The starting design is a 66-residue minibinder set against an NlpC/P60 domain-containing protein from Bacteroides. Every structure and binding outcome described here is computed, and none has been measured.

Target: MQDTGIITFSVCNVHQAEDSSSEMLTQGLLGMKAIILERRKWIKIKLENDENEGWVHPRAIASLASDEQWTNSSKIIITAHYGFSYTQPDIYSQCVSDLVSGNRLRLLKETDAFYKVEYPDKRQAYVPIAISQKEDEWKKQNQLDAPHILATAHSLMGIPYIWGGTSAKGMDCSGFVRLCFLLNGGLIPRDSYQQAQLGKRLEVKEDLSNLRPGDLLFFGIHVPENPISGVRHIGIHIANGQYIHSQGYIHINSLRKNDQDYDEENTKRFLFAQRYFV

Starting design: MTEKQREILEKAKKYLEEKGFKDFAKLVKEILEKENGSERMKATEDVLVFSDKEGYRFRVPMEFLQ

Computed backbone of the complex, before any changes:
């Protein structure tokens, strides 16, 4: 039987070594499943649908007797970028923890303005209905397409770049794209070179006229024999050569020389586009 | 699950394994093995969509599954 757990922190850092100063490889979000690979002072894990293996704080993960118990429980999902859980159904009561978009908690009870919830480690709390949604309703309503991906991307404008980041508190280039997909019910790989294999390679015209909203744009080092091997950065095409990406912070640049938001360095490094939404 | 649906999923599993997407190949394997697996997949002319137990979806262009 595979040793499994559920992330208990709103955002759980996954590090290359048992040291918070070591490279951050990726992040897990509250409610995500993980395989527990090794238990030392820290715990080595692999998040489901993330190929990275790394070390987390031992309090960040709760062991499960069975994946089905968590999977089959009724849950809420956090839909606001940032919020809190509380000890009472009152926003002036003490906070139990922070919350970020995409966090999931077991639903125990609905009151007038709050859900009563349970964490994977059995802590109980109250979450404002206004920042959340019942997960089963969210599943029925979310739409995985270019307009919704771009709407999520724009809602994250200005958030800082964080190496290894995959949350509304900060994201790297591929973590930003992954979060946009996750918040619209989509799965994609964690790292940009893996994301470069998604969808259909687009022969981008010199005038950029065949780019569509939602196309994934890849930047890096030109390697003609193996273009994917040169990928170092990713963005999401908006329109007319403009793209939104996490580089320093989430913002919009353009591939077009005469645009106000033109980025010469990125444009020189533009490699190819992939169309996920075919 | 129909025989056509099963054939499409077997092709998708092979494709994902070849691409090194181990977790997504595992998802397809789970769908093939479960009695209600057809509820976690949809195939159109253009795209195969399949989902994990939490309802998160992955898409594979049908042209890659030939």
């Amino acid at each position: 039987m595979q040793d499994t757990g559920i992330i208990t922190f709103s955002v759980c850092n996954v590090h290359q070594a048992e040291d918070s100063s070591s490279e951050m490889l990726t992040q897990g979000l509250l409610g995500m499943k993980a395989i527990i690979l090794e238990r030392r002072k820290w715990i080595k894990i692999k998040l489901e649908n993330d190929e990275n293996e790394g070390w987390v704080h031992p309090r960040a993960i709760a062991s499960l007797a069975s994946d089905e118990q968590w999977t089959n429980s009724s849950k809420i999902i956090i839909t606001a970028h940032y919020g809190f859980s509380y000890t009472q159904p009152d926003i002036y009561s003490q906070c139990v923890s922070d919350l970020v978009s995409g966090n999931r908690l077991r639903l125990l009870k609905e009151t007038d303005a709050f859900y009563k919830v349970e964490y994977p480690d059995k802590r109980q709390a109250y979450v404002p209905i206004a920042i959340s949604q019942k997960e089963d309703e969210w599943k029925k309503q979310n739409q995985l397409d270019a307009p919704h991906i771009l709407a999520t991307a724009h809602s994250l404008m200005g958030i800082p770049y964080i190496w290894g980041g995959t949350s509304a508190k900060g994201m790297d280039c591929s973590g930003f794209v992954r979060l946009c997909f996750l918040l619209n019910g989509g799965l994609i790989p964690r790292d940009s070179y893996q994301q470069a294999q998604l969808g259909k390679r687009l022969e981008v015209k010199e005038d950029l006229s065949n780019l569509r909203p939602g196309d994934l744009l890849f930047f890096g080092i030109h390697v003609p024999e193996n273009p994917i091997s040169g990928v170092r950065h990713i963005g999401i095409h908006i329109a007319n050569g403009q793209y939104i990406h996490s580089q320093g912070y989430i913002h919009i640049n353009s591939l077009r020389k005469n645009d106000q938001d033109y980025d010469e360095e990125n444009t020189k490094r533009f490699l190819f586009a992939q169309r996920y939404f075919v | 699950m129909t025989e056509k649906q099963r054939e499409i999923l077997e092709k998708a599993k092979k494709y994902l394994e070849e691409k090194g997407f181990k977790d997504f190949a595992k998802l397809v394997k789970e769908i093939l093995e479960k009695e209600n697996g057809s509820e976690r997949m949809k195939a159109t002319e253009d795209v195969l969509v399949f989902s994990d137990k939490e309802g998160y979806r992955f898409r594979v262009p049908m042209e890659f599954l030939q």

The binder's third strand runs along the target, with R57 pairing backbone to backbone with target G185 and L187. Beside it, binder Y56 rests against target W138 and L182, and binder E54 forms a salt bridge with target R104. Around the start of the binder's second helix, F21 and F24 cover target P189, while D23 pairs with target K46. This is the first working design, and each variant is compared with the working design it is built on.

## Variant 1: K26S

Were the binder to take on K26S, the predicted result would be essentially no change in binding. The lysine, in the second helix, only grazes target Q2, and serine finds no lasting partner, so there seems little to lose or gain. The working design keeps K26.

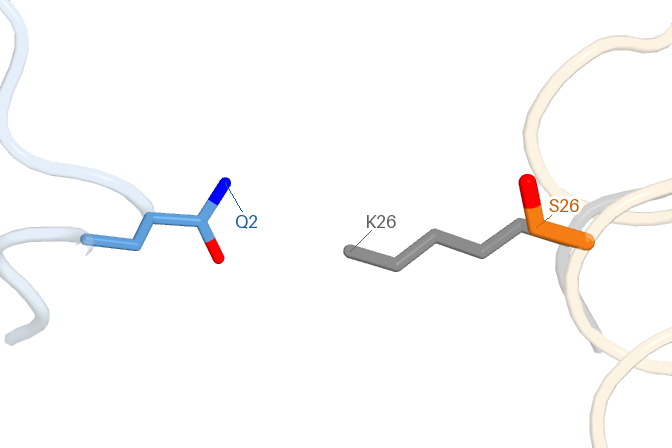
K26S near target Q2, with the old side chain in gray, the new one in orange and the target in blue. Only one of the repeated predictions is pictured each time, with dashes for its possible hydrogen bonds; the description keeps to bonds found in a majority of the models.

## Variant 2: D52Y and E54Y

Against the working design, D52Y with E54Y is predicted to be far weaker. Beforehand, D52 on the second strand touches target L187, and the loop residue E54 engages target R104 and T71. The variant cannot be placed reliably on the target. Exchanging carboxylates for bulky rings may cost both charge pairing and fit, but the effects cannot be separated. Neither edit is kept.

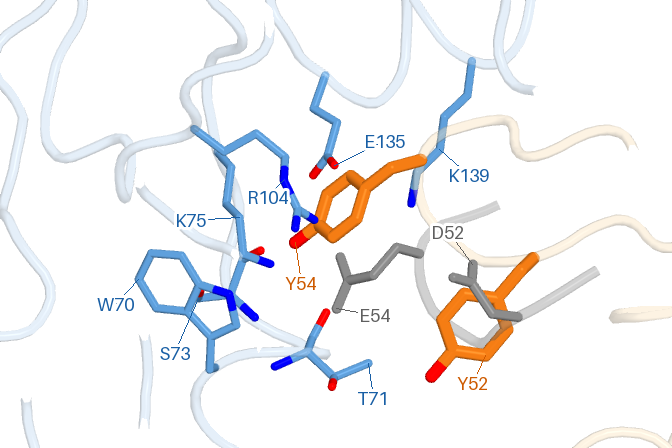
D52Y and E54Y laid onto the earlier pose, with target T71, R104, E135 and K139.

## Variant 3: R59I

Introduced into the third strand, R59I is an improvement for predicted binding. Arginine lies against target Y276 and F277, whereas isoleucine settles against target L144 and F277. This nonpolar patch probably suits a branched hydrocarbon better than a flexible, charged chain.

Elsewhere, binder Y15 gains a hydrogen bond to the backbone of target Q197 and binder V47 meets target V278, although D23 and R57 of the binder lose some contact. R59I enters the working design.

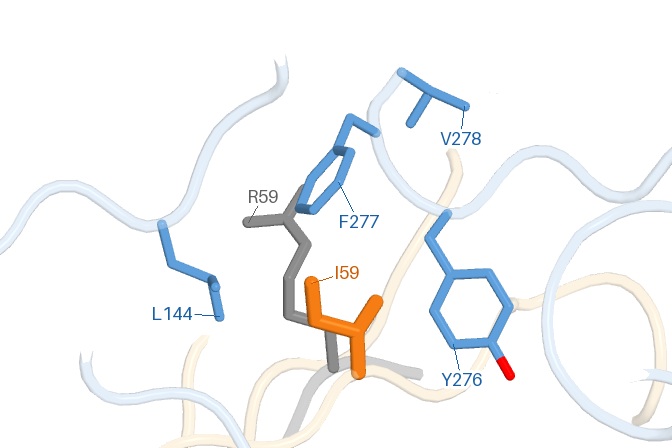
R59I beside target L144, Y276, F277 and V278.

## Variant 4: G20K and E54D

Given G20K and E54D, modelled binding drops sharply. G20 sits in a loop just within reach of target E51, and E54 holds the salt bridge to target R104. Aspartate keeps the charge but may be too short for that bridge, while lysine may strain the loop. With no dependable pose, both readings remain conjecture, and the edits are dropped.

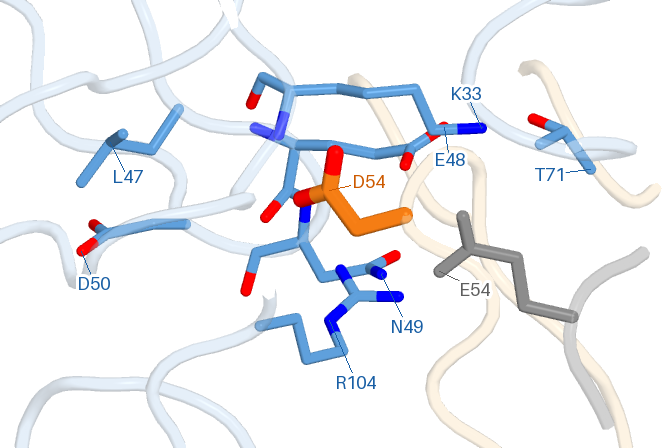
E54D laid onto the earlier pose, with target K33, N49, T71 and R104.

## Variant 5: D52W

For D52W, the prediction is much weaker binding than the working design. The aspartate only brushes target N49 and L187. Tryptophan presses against both and against target E48, while binder V47 loses target V278. These contacts do not explain so large a loss, though they show that more local contact need not help. D52 stays.

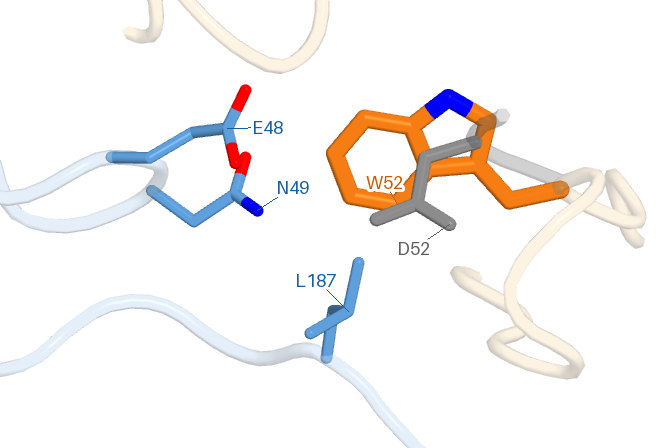
D52W beside target E48, N49 and L187.

## Variant 6: I59V

Taken alone, I59V is expected to bind less tightly than the working design. Isoleucine fits against target L144 and F277, but valine, a carbon shorter, only skims target L144 and Y276. The patch appears to need reach as well as nonpolar character, and I59 is retained.

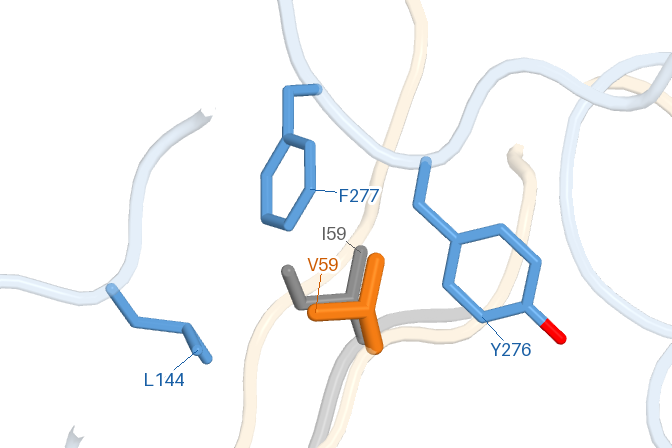
I59V beside target L144, Y276 and F277.

## Variant 7: G20Y

Were the binder to take on G20Y, the result would be a large predicted loss of binding. Glycine makes scant contact with target E51, and the variant has no trustworthy pose, so contacts offer no explanation. Glycine allows backbone angles that other residues resist, and a loop needing those angles would also fit the result of the variant containing G20K. G20 stays.

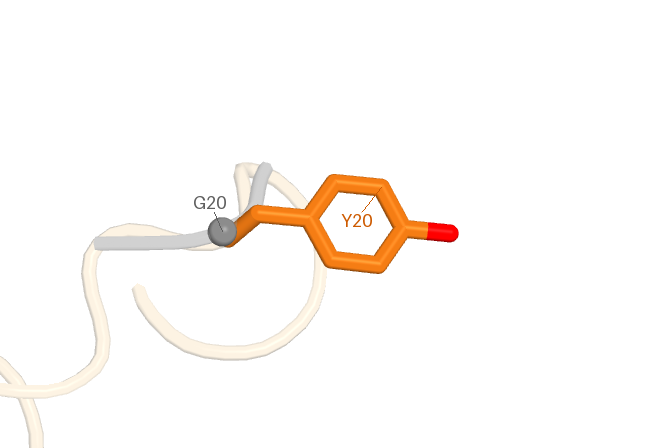
G20Y, with no target residue near enough to be drawn.

## Variant 8: F24M and F64N

Compared with the working design, F24M with F64N is computed to bind more strongly. In the second helix, F24 touches target N49, L187, P189 and L198, of which methionine keeps only L198. In the final loop, F64 has no stable partner, whereas asparagine hydrogen-bonds to the backbone of target Q197. Binder R57 also regains a bond to the backbone of target G185, and binder F58 reaches target N49.

The gain could come from the new polar contact, from a flexible methionine letting the strand settle, or from both. The edits are carried forward together.

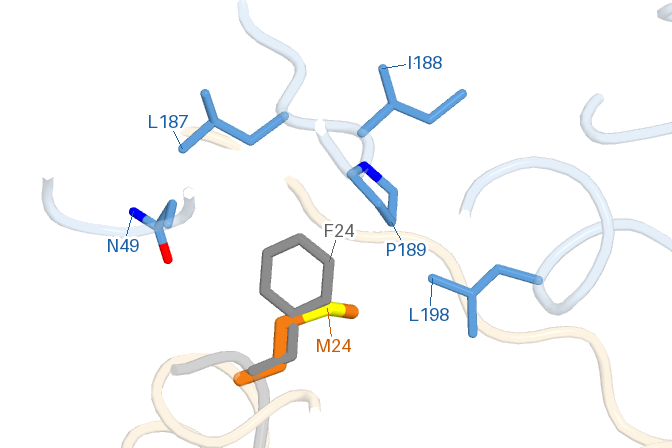
F24M among target N49, L187, I188, P189 and L198.

## Variant 9: R57P and F58H

Introduced together into the third strand, R57P and F58H are a setback for predicted binding. R57 hydrogen-bonds to target N142 and the backbone of N184 and G185, and leans on target L144. Proline, lacking both the guanidinium group and a backbone NH, retains only the backbone pairing with target L187. Histidine gains a hydrogen bond to target N49 but gives up the phenylalanine's contact with L187.

The pose shifts as well. Loss of the arginine's network is a plausible cause, though neither edit is tested alone. Both are set aside.

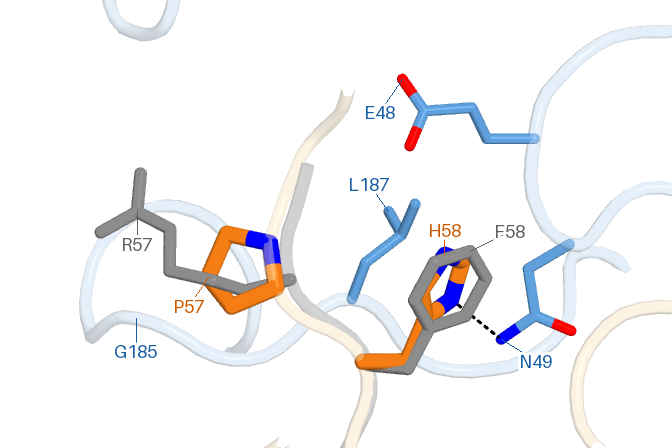
R57P and F58H, with the old binder laid onto the new pose, beside target E48, N49, G185 and L187.

## Variant 10: N64R

Given N64R, predicted binding stays about level. Arginine trades the asparagine's bond to the backbone of target Q197 for bonds to target Q274 and the backbone of A196 and G199. It also brings a positive charge close to target R201, which may cancel the benefit. The working design keeps N64.

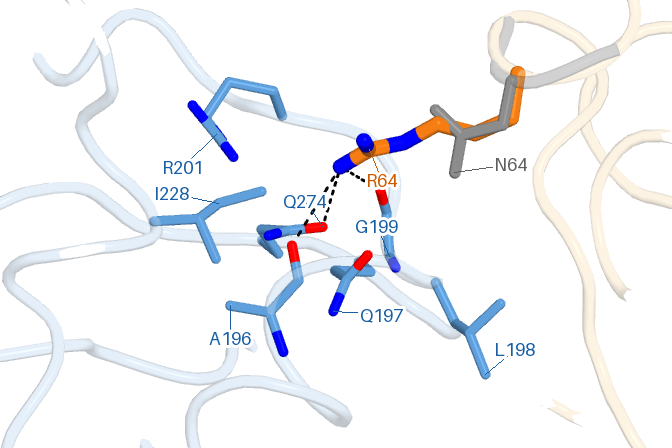
N64R among target A196, Q197, G199, R201 and Q274.

## Variant 11: E54F

For E54F, the computed verdict is greatly weakened binding. Phenylalanine lies against target W70, abandoning the salt bridge to target R104 and the backbone hydrogen bond to K139. Nearby, binder Y56 loses target W138 and binder R57 loses target N142. Glutamate thus seems to hold the entrance to the third strand in place, which fits the poor showing of every variant that replaces it. E54 is retained.

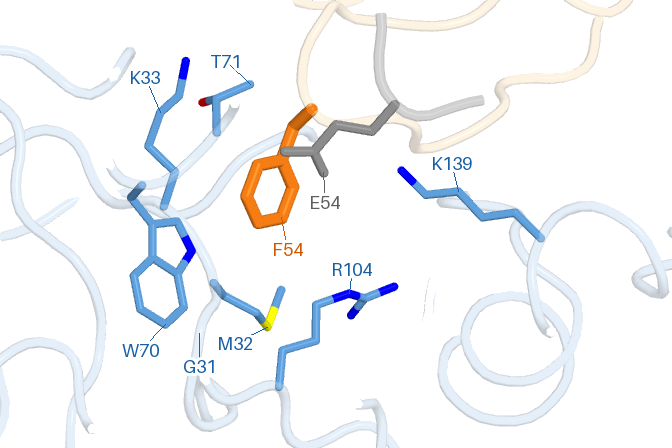
E54F with target K33, W70, T71, R104 and K139.

## Variant 12: K19R and Y56L

Taken as a pair, K19R and Y56L are expected to make binding far less tight. In the first helix, arginine rests on target Q197, which lysine hardly reaches. On the third strand, tyrosine spans target W138, L182, G185 and L187, while leucine touches only G185, and the bridge from binder E54 to target R104 disappears. Removal of the broad aromatic ring looks the likelier cause, but the pairing leaves that unproven. Neither edit is kept.

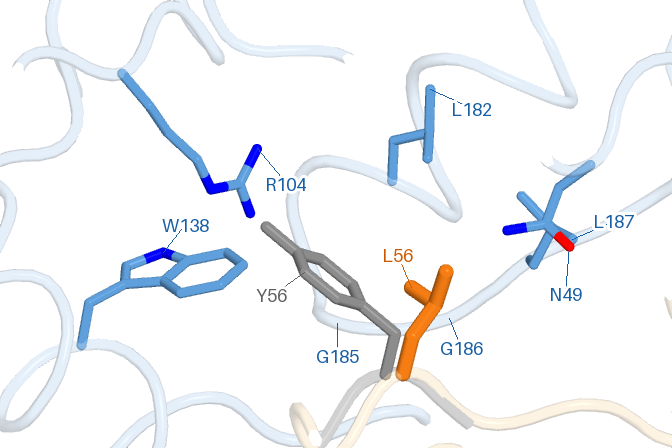
Y56L among target R104, W138, L182, G185 and L187.

## Variant 13: D23K

Were the binder to take on D23K, the modelled result would be a loss of binding. Aspartate, in the second helix, pairs with target K46 and hydrogen-bonds to the backbone of target N49. Lysine does neither and lies against target E48. A new salt bridge between binder E63 and target K200 apparently fails to compensate. The site seems to prefer an acid despite the nearby target E51, and D23 stays.

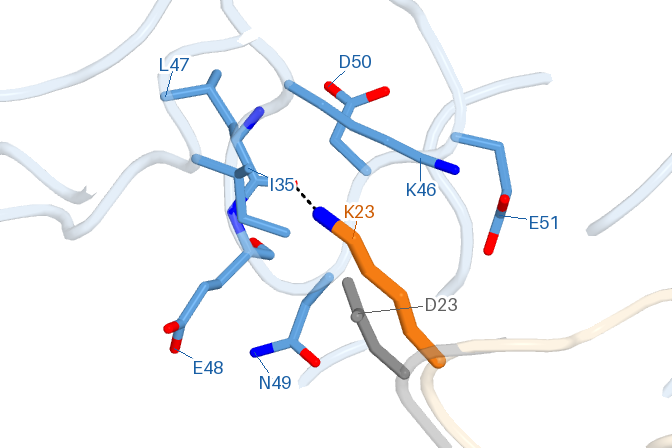
D23K beside target K46, E48, N49 and E51.

## Variant 14: F21R and E54N

Against the working design, F21R with E54N is predicted to be far weaker. The loop residue F21 covers target P189, Q194, Q197 and L198, a surface that may be ill suited to a charged replacement. Neutral asparagine, meanwhile, cannot form the salt bridge to target R104. No reliable pose emerges, so the loss cannot be apportioned, and both edits are discarded.

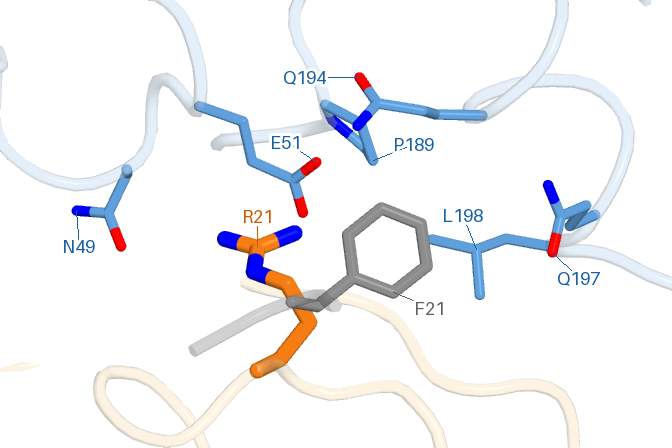
F21R with target P189, Q194, Q197 and L198.

## Variant 15: P61A

Introduced into the third strand, P61A is a large improvement for predicted binding. Proline sits against target L198, G199 and K200 but has no backbone NH to donate. Alanine keeps the contact with G199 and K200 and forms a backbone-to-backbone hydrogen bond with L198. Binder N64 now also bonds to the backbone of target L198 and G199. Freeing the amide probably lets this end of the strand fasten onto the target loop. P61A is carried forward.

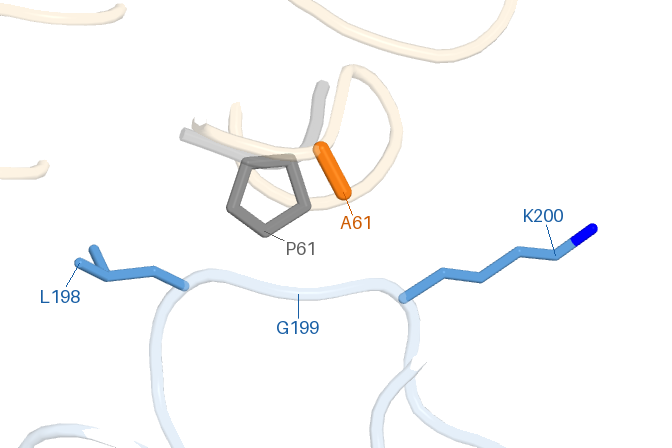
P61A beside target L198, G199 and K200.

## The final design

The best design of the series carries F24M, R59I, P61A and F64N. It is predicted to bind far better than the start, and its interface is modelled with confidence.

Final design: MTEKQREILEKAKKYLEEKGFKDMAKLVKEILEKENGSERMKATEDVLVFSDKEGYRFIVAMENLQ

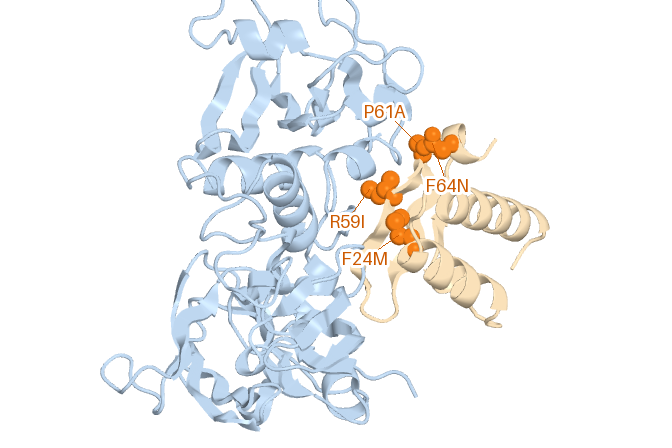
The final complex, with the target in pale blue, the binder in pale orange and the side chains that differ from the start as orange spheres.

## What this target wants

The predictions favor a binder whose third strand pairs with the target's backbone, at G185 and L187 through binder position 57 and at L198 through position 61. Along that strand they favor a broad aromatic side chain at 56 and arginine at 57, though both preferences rest on paired edits. Single edits support isoleucine at 59, long enough to reach target L144 and F277, and alanine with its free backbone NH at 61.

Around the strand, the favored binder offers glutamate at 54 to target R104 and aspartate at 23 to target K46. Less directly, the results support phenylalanine at 21 over target P189, and methionine at 24 together with a hydrogen-bond donor at 64.

The predictions disfavor proline where the strand must donate a hydrogen bond, removal of either salt-bridging acid, a side chain in place of binder G20, and a bulky ring at binder position 52. The last two cases show that a residue making little contact with the target is not necessarily free to change.